# Tuning a nanobody against an Orf172 domain protein

The target is the bacteriophage T5 Orf172 DNA-binding domain-containing protein from Micrococcales.

Target sequence: MEVVYYLRYADRIKIGTSARPRQRLSAIWHDELLAFELGGRALEQQRHREFAGIREGGEWFHAGPELVSHIAALECPDPWLSYARWVSEALRRIT

Starting nanobody, numbered sequentially along the chain: QVQLQESGGGLVQPGGSLRLSCAASGFTFSNSAMSWVRQAPGEGREWVSSINFDGGQTYYADSVKGRFTIARDNVKNTLYLLMDSLKSDDTAVYYCAKGPPPRRGLEYFRYWGQGTQVTVSS

Co-folded model of the target and the binder:
């Protein structure tokens, strides 16, 4: 199950993707997991393009109002619960 | 509302041990990095230790490395600091803080507990 993740560190937000978010996020130092979005590399690259104007290097972006508003609009207050629901939905489809 | 409440401080002799606890509520504890910060009498606040969201990464100030252990229990929403080989220089109020070690100073810690006093005296 691929997700795009949003991690805050100080005044920056990392926008990345993983099929193994628990393993991936344990390897990245962050203040807080802000949200997941269902999607992979194509969605990640779309988000990197949308926020290119506030990119600070690599996959890190300034935590400005446009990005904060985008994350709020995802309505993902409990990202791990959302992930668990998506995994459960996917398993029901193949059984 | 974010609430952090420290406990477990006290008076201890040099070489002694203490375990500090921090009960967290009002936020999703398992999504957040956590830190311990201390303030000695008449001094500024000093970062002590930090732990990432799942406990897989831990960090320590040089002054406490090898003597202190940070831990967390994400089921109980509790942060711990296990302090061994205590010295008089460790005497301080110890605060639980939400967030990572500061790269830009302690002003990035928005939420702090009330603190618990640790006194190391012979």

Nothing here is measured: every structure and outcome is a computed prediction.

Step 1. The nanobody takes two changes, glutamine 57 to glycine in its CDR2 loop and glycine 105 to arginine in CDR3. Their original contacts are unknown, since the starting design cannot be placed reliably on the target. For predicted binding, the pair is detrimental. Placement stays uncertain, and neither change can be blamed alone.

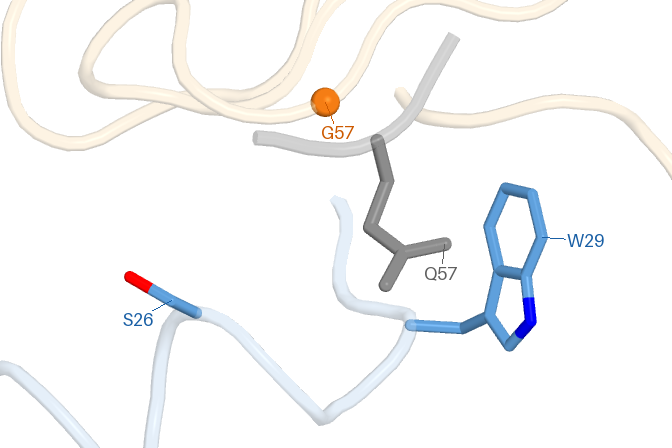
Glutamine 57 to glycine, with the old side chain gray, the new residue orange, and target Ser26 and Trp29 blue. The close-ups each come from a single predicted structure, whose polar contacts are dashed; only those that persist from model to model count as bonds in the text.

Step 2. Again from the start, we change isoleucine 51 to tryptophan in CDR2. This form is predicted to perform worse than the incumbent. There are no dependable contacts to explain why.

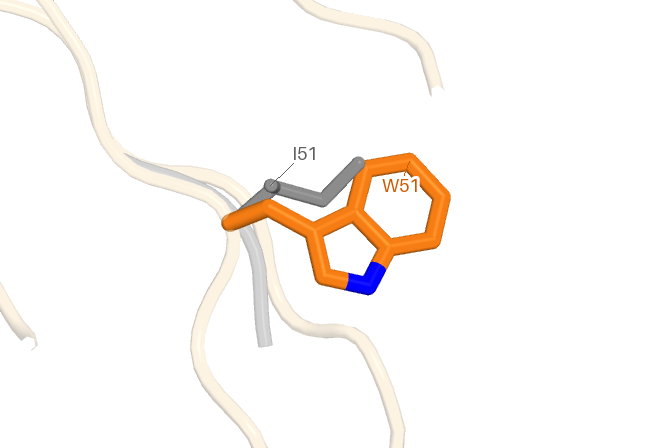
Isoleucine 51 to tryptophan, old binder overlaid on the new pose, with no target residue close enough to draw.

Step 3. Next comes alanine 33 to arginine in CDR1. Binding drops, per the model. The docking remains unsettled, leaving the cause open.

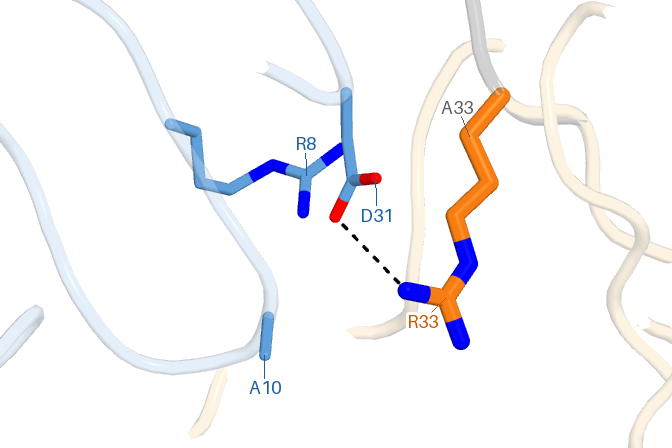
Alanine 33 to arginine, overlaid near target Arg8, Ala10 and Asp31.

Step 4. In CDR2, we change asparagine 52 to tyrosine. As far as predicted binding goes, this is detrimental, again with no trustworthy interface to interpret.

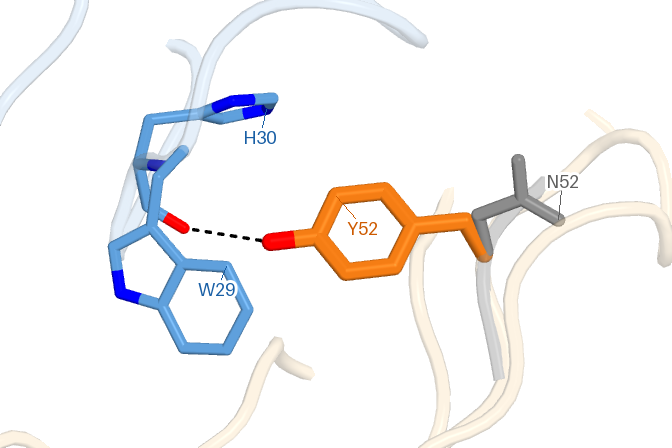
Asparagine 52 to tyrosine, overlaid near target Trp29 and His30.

Step 5. This step combines alanine 33 to isoleucine with proline 100 to isoleucine in CDR3. The pair is predicted to perform worse than the incumbent, still the starting design. Their effects cannot be separated, and the pose remains doubtful.

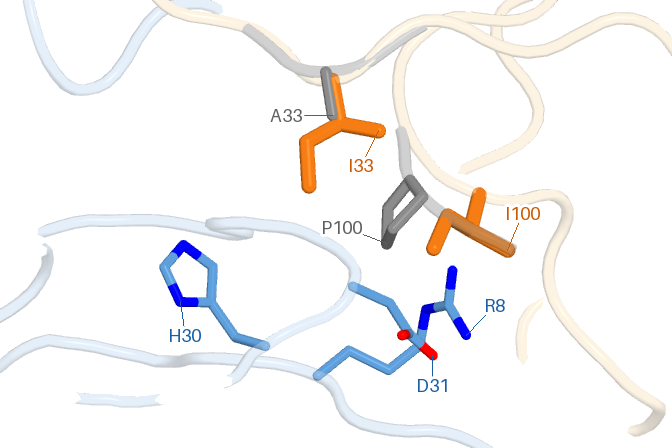
Alanine 33 and proline 100 each to isoleucine, overlaid near target Arg8, His30 and Asp31.

Step 6. We try serine 30 to tyrosine in CDR1. Predicted binding rises, and this design becomes the incumbent. The nanobody now docks convincingly, its Tyr30 hydrogen bonding to target Asp78 and resting against target Trp80. Tyrosine plausibly suits this spot by offering both a ring for the tryptophan and a hydroxyl for the acid.

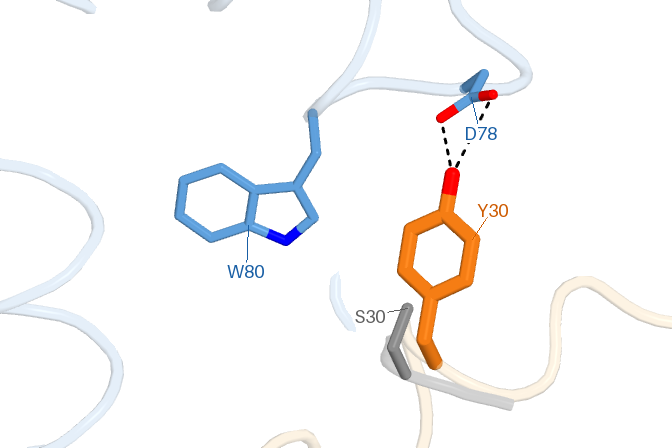
Serine 30 to tyrosine, with target Asp78 and Trp80.

Step 7. We change asparagine 52 to valine, replacing a residue that now lies against target Trp29. For predicted binding, this is severely detrimental, and reliable docking disappears. Valine is similar in size but branches near the backbone and lacks an amide, so shape or hydrogen bonding may matter here.

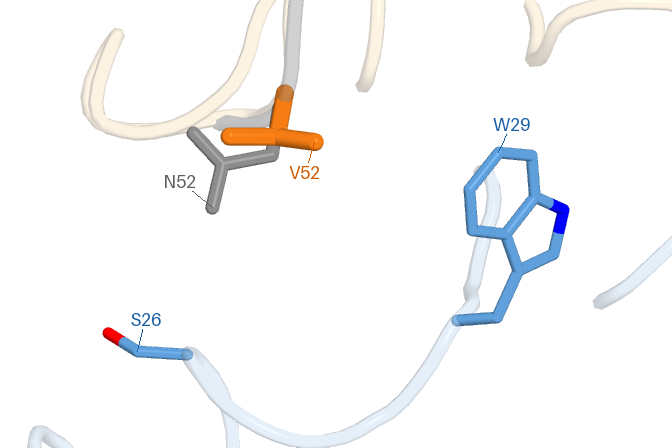
Asparagine 52 to valine, with target Ser26 and Trp29.

Step 8. At the same contact with target Trp29, we change asparagine 52 to arginine. This form is predicted to perform far worse than the incumbent and also loses its defined pose. Taken with tyrosine and valine, it suggests that the position needs something both compact and polar.

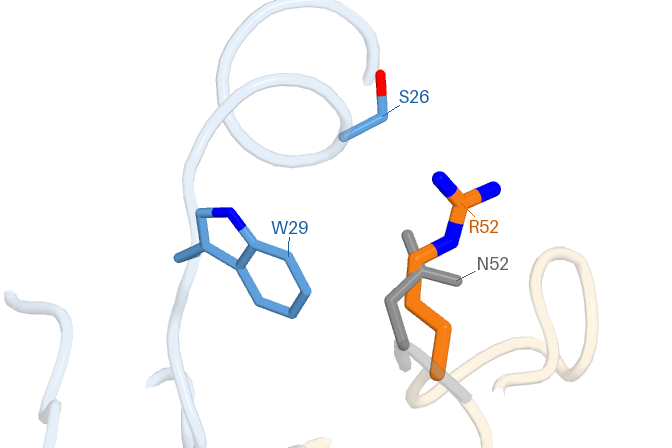
Asparagine 52 to arginine, with target Ser26 and Trp29.

Step 9. We try glutamine 57 to isoleucine, where the glutamine hydrogen bonds to the backbone of target Ser26. Binding rises, per the model, and the change is kept. Ile57 leans on target Trp29, while nanobody Arg104 loses a salt bridge to target Asp11. Hydrophobic contact with the large indole ring apparently outweighs the polar losses.

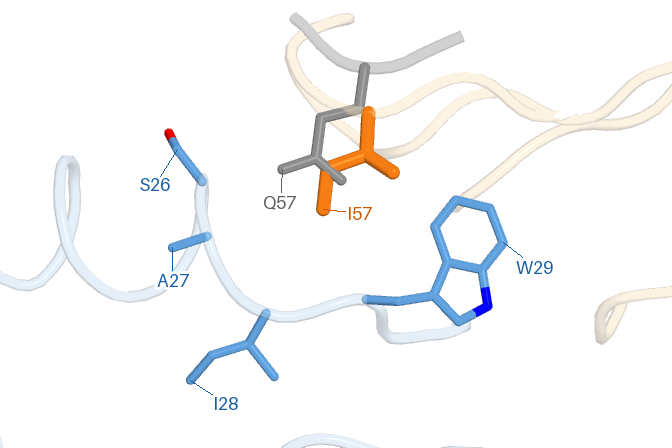
Glutamine 57 to isoleucine, beside target Ser26 through Trp29.

Step 10. In CDR2, we change aspartate 54 to phenylalanine, replacing a hydrogen bond partner of target Ser26. The predicted effect is strongly detrimental, leaving no credible docking. Phenylalanine cannot supply that bond, and its bulk may fit poorly against the target helix.

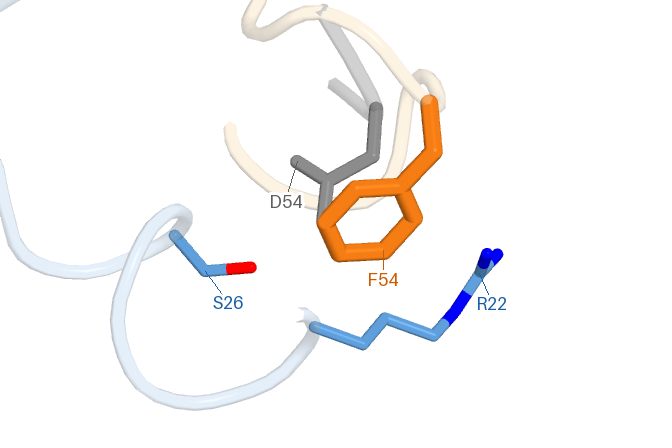
Aspartate 54 to phenylalanine, with target Arg22 and Ser26.

Step 11. Next door is phenylalanine 53 to methionine. The original ring nestles among target Leu25, Ser26, His30 and Trp80. The methionine form is predicted to perform far worse than the incumbent, and its placement becomes uncertain. A flexible chain probably cannot fill this site as a broad, rigid ring does.

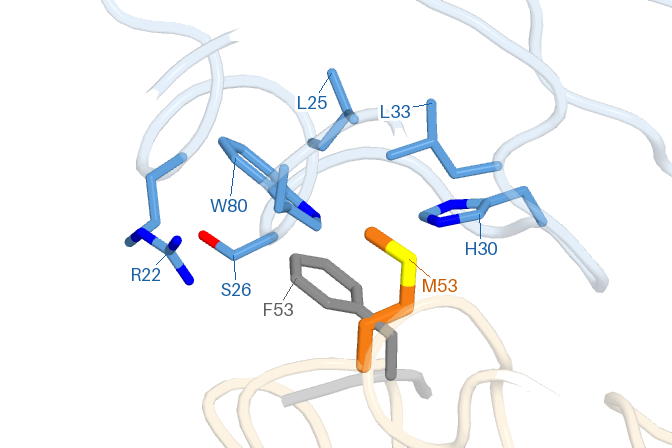
Phenylalanine 53 to methionine, among target residues including Leu25, Ser26, His30 and Trp80.

Step 12. We try threonine 28 to methionine in CDR1, where threonine only grazes target Pro77 and Asp78. Modelled binding rises, giving a new incumbent. Met28 settles against Asp78, and in CDR3, Arg104 gains contact with target Tyr9 and Tyr108 with target Asp11. The longer side chain may close a gap and help seat the other loops.

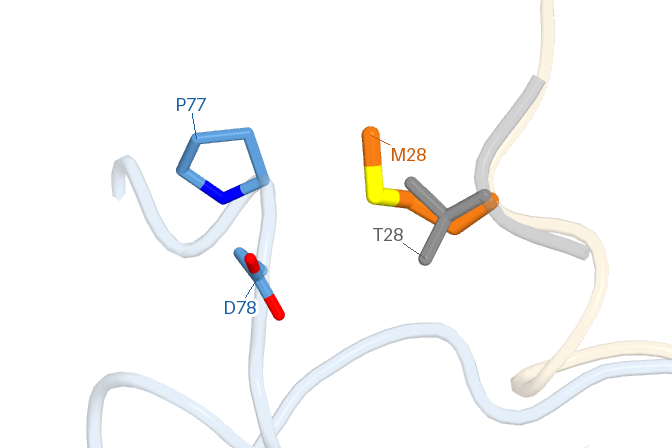
Threonine 28 to methionine, with target Pro77 and Asp78.

Step 13. We change isoleucine 57 to leucine, at a position now touching target Ala27 and Trp29. As far as predicted binding goes, the swap is detrimental. Leucine retains only Trp29. Nanobody Tyr30 recovers a lapsed hydrogen bond to target Asp78, but Tyr108 parts from target Asp11. Since leucine and isoleucine are isomers, branching probably makes the difference.

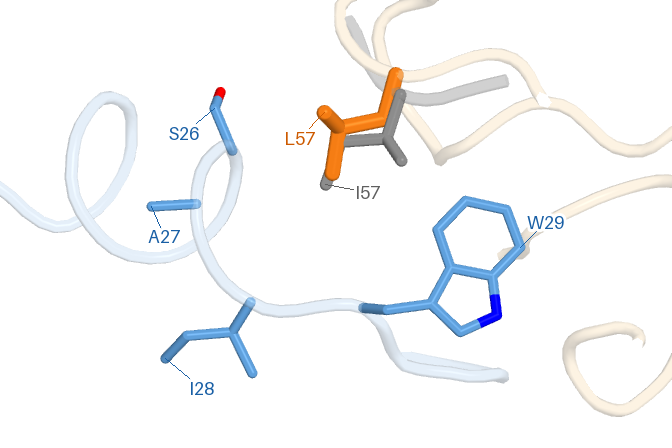
Isoleucine 57 to leucine, beside target Ser26 through Trp29.

Step 14. Facing the same target residues, we change isoleucine 57 to threonine. This form is predicted to perform worse than the incumbent. Threonine merely brushes target Ser26 and Trp29, and nanobody Arg104 loses touch with target Tyr9. Threonine branches like isoleucine but seems to lack the necessary hydrophobic reach.

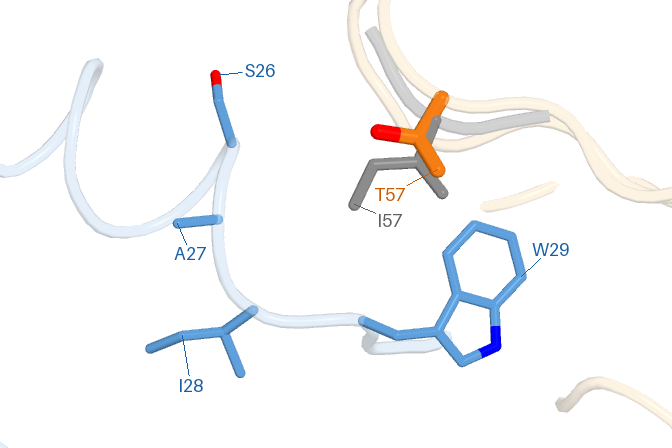
Isoleucine 57 to threonine, beside target Ser26 through Trp29.

Step 15. We try alanine 33 to tyrosine with proline 100 to alanine. Ala33 sits against target Trp29 and Asp31, sharing a backbone hydrogen bond with the latter, while Pro100 touches target Tyr9 and Asp31. Predicted binding drops sharply, and no reliable pose survives. Crowding at position 33 would fit the earlier arginine and isoleucine results, though a loosened CDR3 could also be responsible.

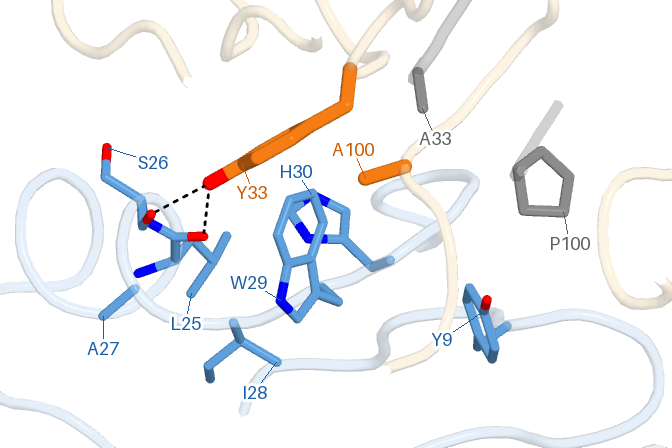
Alanine 33 to tyrosine and proline 100 to alanine, with target Tyr9 and Leu25 through His30.

Step 16. We change tyrosine 30 to serine, removing the ring beside target Trp80. For predicted binding, the reversal is severely detrimental. Serine holds no consistent contact, nanobody Arg104 leaves target Tyr9 and Arg12, and Tyr108 leaves target Asp11. These distant losses suggest that Tyr30 helps orient the whole nanobody.

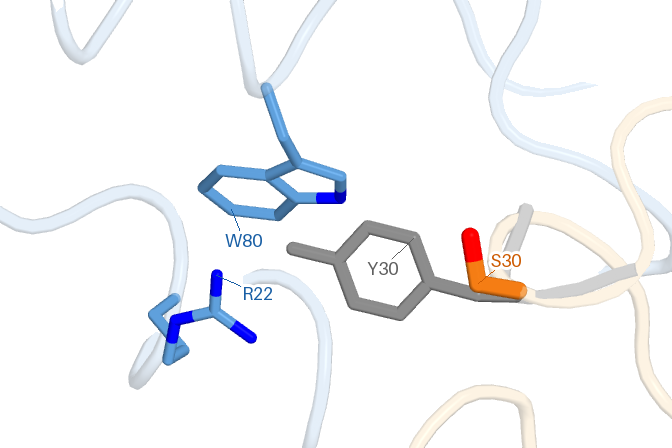
Tyrosine 30 to serine, with target Arg22 and Trp80.

Step 17. CDR3 takes glutamate 107 to aspartate and tyrosine 108 to tryptophan. Glu107 has no lasting target contact, while Tyr108 lies against target Ala10 and Asp11. This form is predicted to outperform the incumbent and replaces it. Asp107 stays unengaged, and Trp108 keeps the tyrosine's partners. Nanobody Tyr30 regains its hydrogen bond to target Asp78. Nanobody Pro100 gains contact with target Ala10 and a backbone hydrogen bond to target Trp29, although Pro101 no longer presses against that tryptophan. The larger ring may reseat the loop, but neither change can take sole credit.

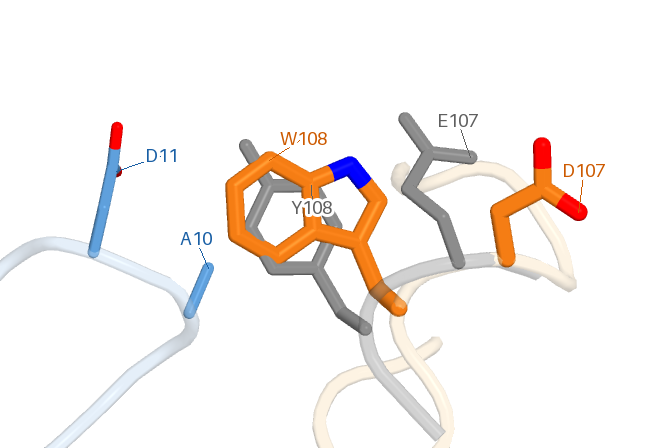
Glutamate 107 to aspartate and tyrosine 108 to tryptophan, with target Ala10 and Asp11.

Step 18. We try arginine 104 to isoleucine. The arginine touches target Tyr9 and Ala10 and again forms a salt bridge with Asp11, though near the target's similarly charged Arg12. Binding drops, per the model. Isoleucine finds no stable partner. Nanobody Ser32 gains a hydrogen bond to the backbone of target Asp31, but Pro100 loses target Tyr9, and both Pro100 and Pro101 lose their backbone bonds to target Trp29. Arginine's reach and salt bridge probably steady CDR3 enough to outweigh any repulsion.

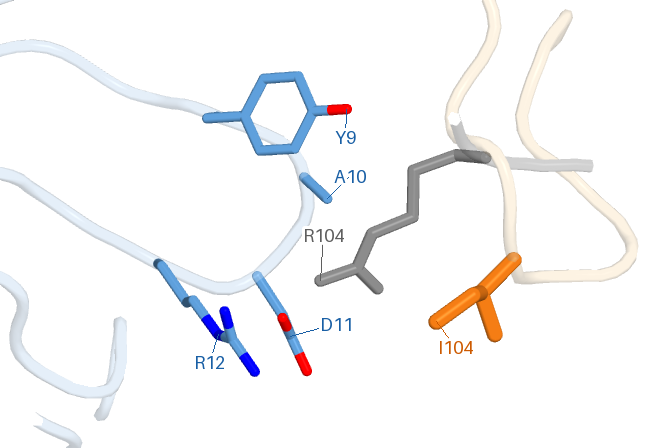
Arginine 104 to isoleucine, beside target Tyr9 through Arg12.

Step 19. We change proline 100 to tryptophan. The proline meets target Tyr9 and Ala10, and its backbone hydrogen bonds to target Trp29. The predicted effect is detrimental. Trp100 rests against Trp29, and its backbone bond moves to target Asp31. Nanobody Pro101 loses its own bond to Trp29, while Arg104 loses target Ala10 and the Asp11 salt bridge. Compact, rigid proline seems to maintain the loop shape these contacts require.

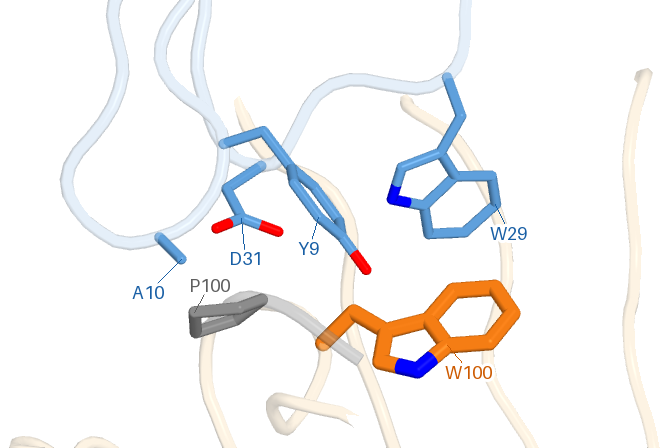
Proline 100 to tryptophan, with target Tyr9, Ala10, Trp29 and Asp31.

The best design is the one from step 17, with a confidently modelled interface and far better predicted binding than the start. It carries forward Met28, Tyr30, Ile57, Asp107 and Trp108.

Final sequence: QVQLQESGGGLVQPGGSLRLSCAASGFMFYNSAMSWVRQAPGEGREWVSSINFDGGITYYADSVKGRFTIARDNVKNTLYLLMDSLKSDDTAVYYCAKGPPPRRGLDWFRYWGQGTQVTVSS

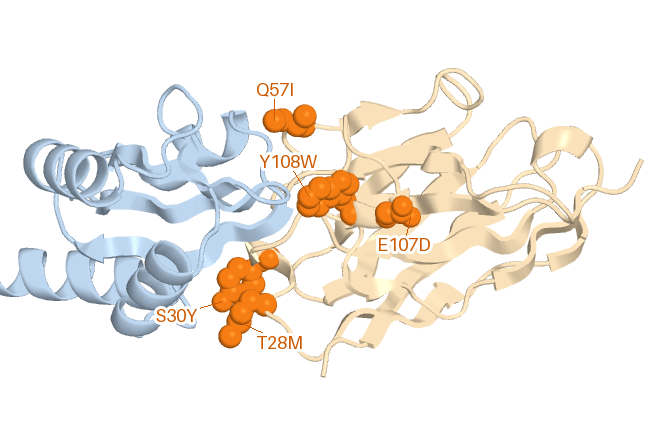
The final complex, target pale blue and nanobody pale orange, with side chains that differ from the start as orange spheres.

What does this target want from a binder? Around target Trp80, the predictions favor aromatic rings: nanobody Phe53, and Tyr30 with its hydroxyl reaching target Asp78. Nearby, methionine suits binder position 28 better than threonine. Along target Ser26 through Trp29, they favor the compact hydrogen bonding residues Asn52 and Asp54, plus hydrophobic Ile57. Small Ala33 appears to let the binder's backbone pair with target Asp31.

Against target Tyr9 through Asp11, the predictions favor a CDR3 with rigid Pro100 and long, positive Arg104. Aromatic Trp108 also contacts this patch, though its predicted benefit is seen only alongside Asp107. They argue against enlarging binder position 33, removing the rings at 30 or 53, replacing the short polar residues at 52 or 54, or disturbing proline 100. Hydrophobicity alone is a poor guide: isoleucine is favored at 57 but disfavored at 104, where it costs a salt bridge.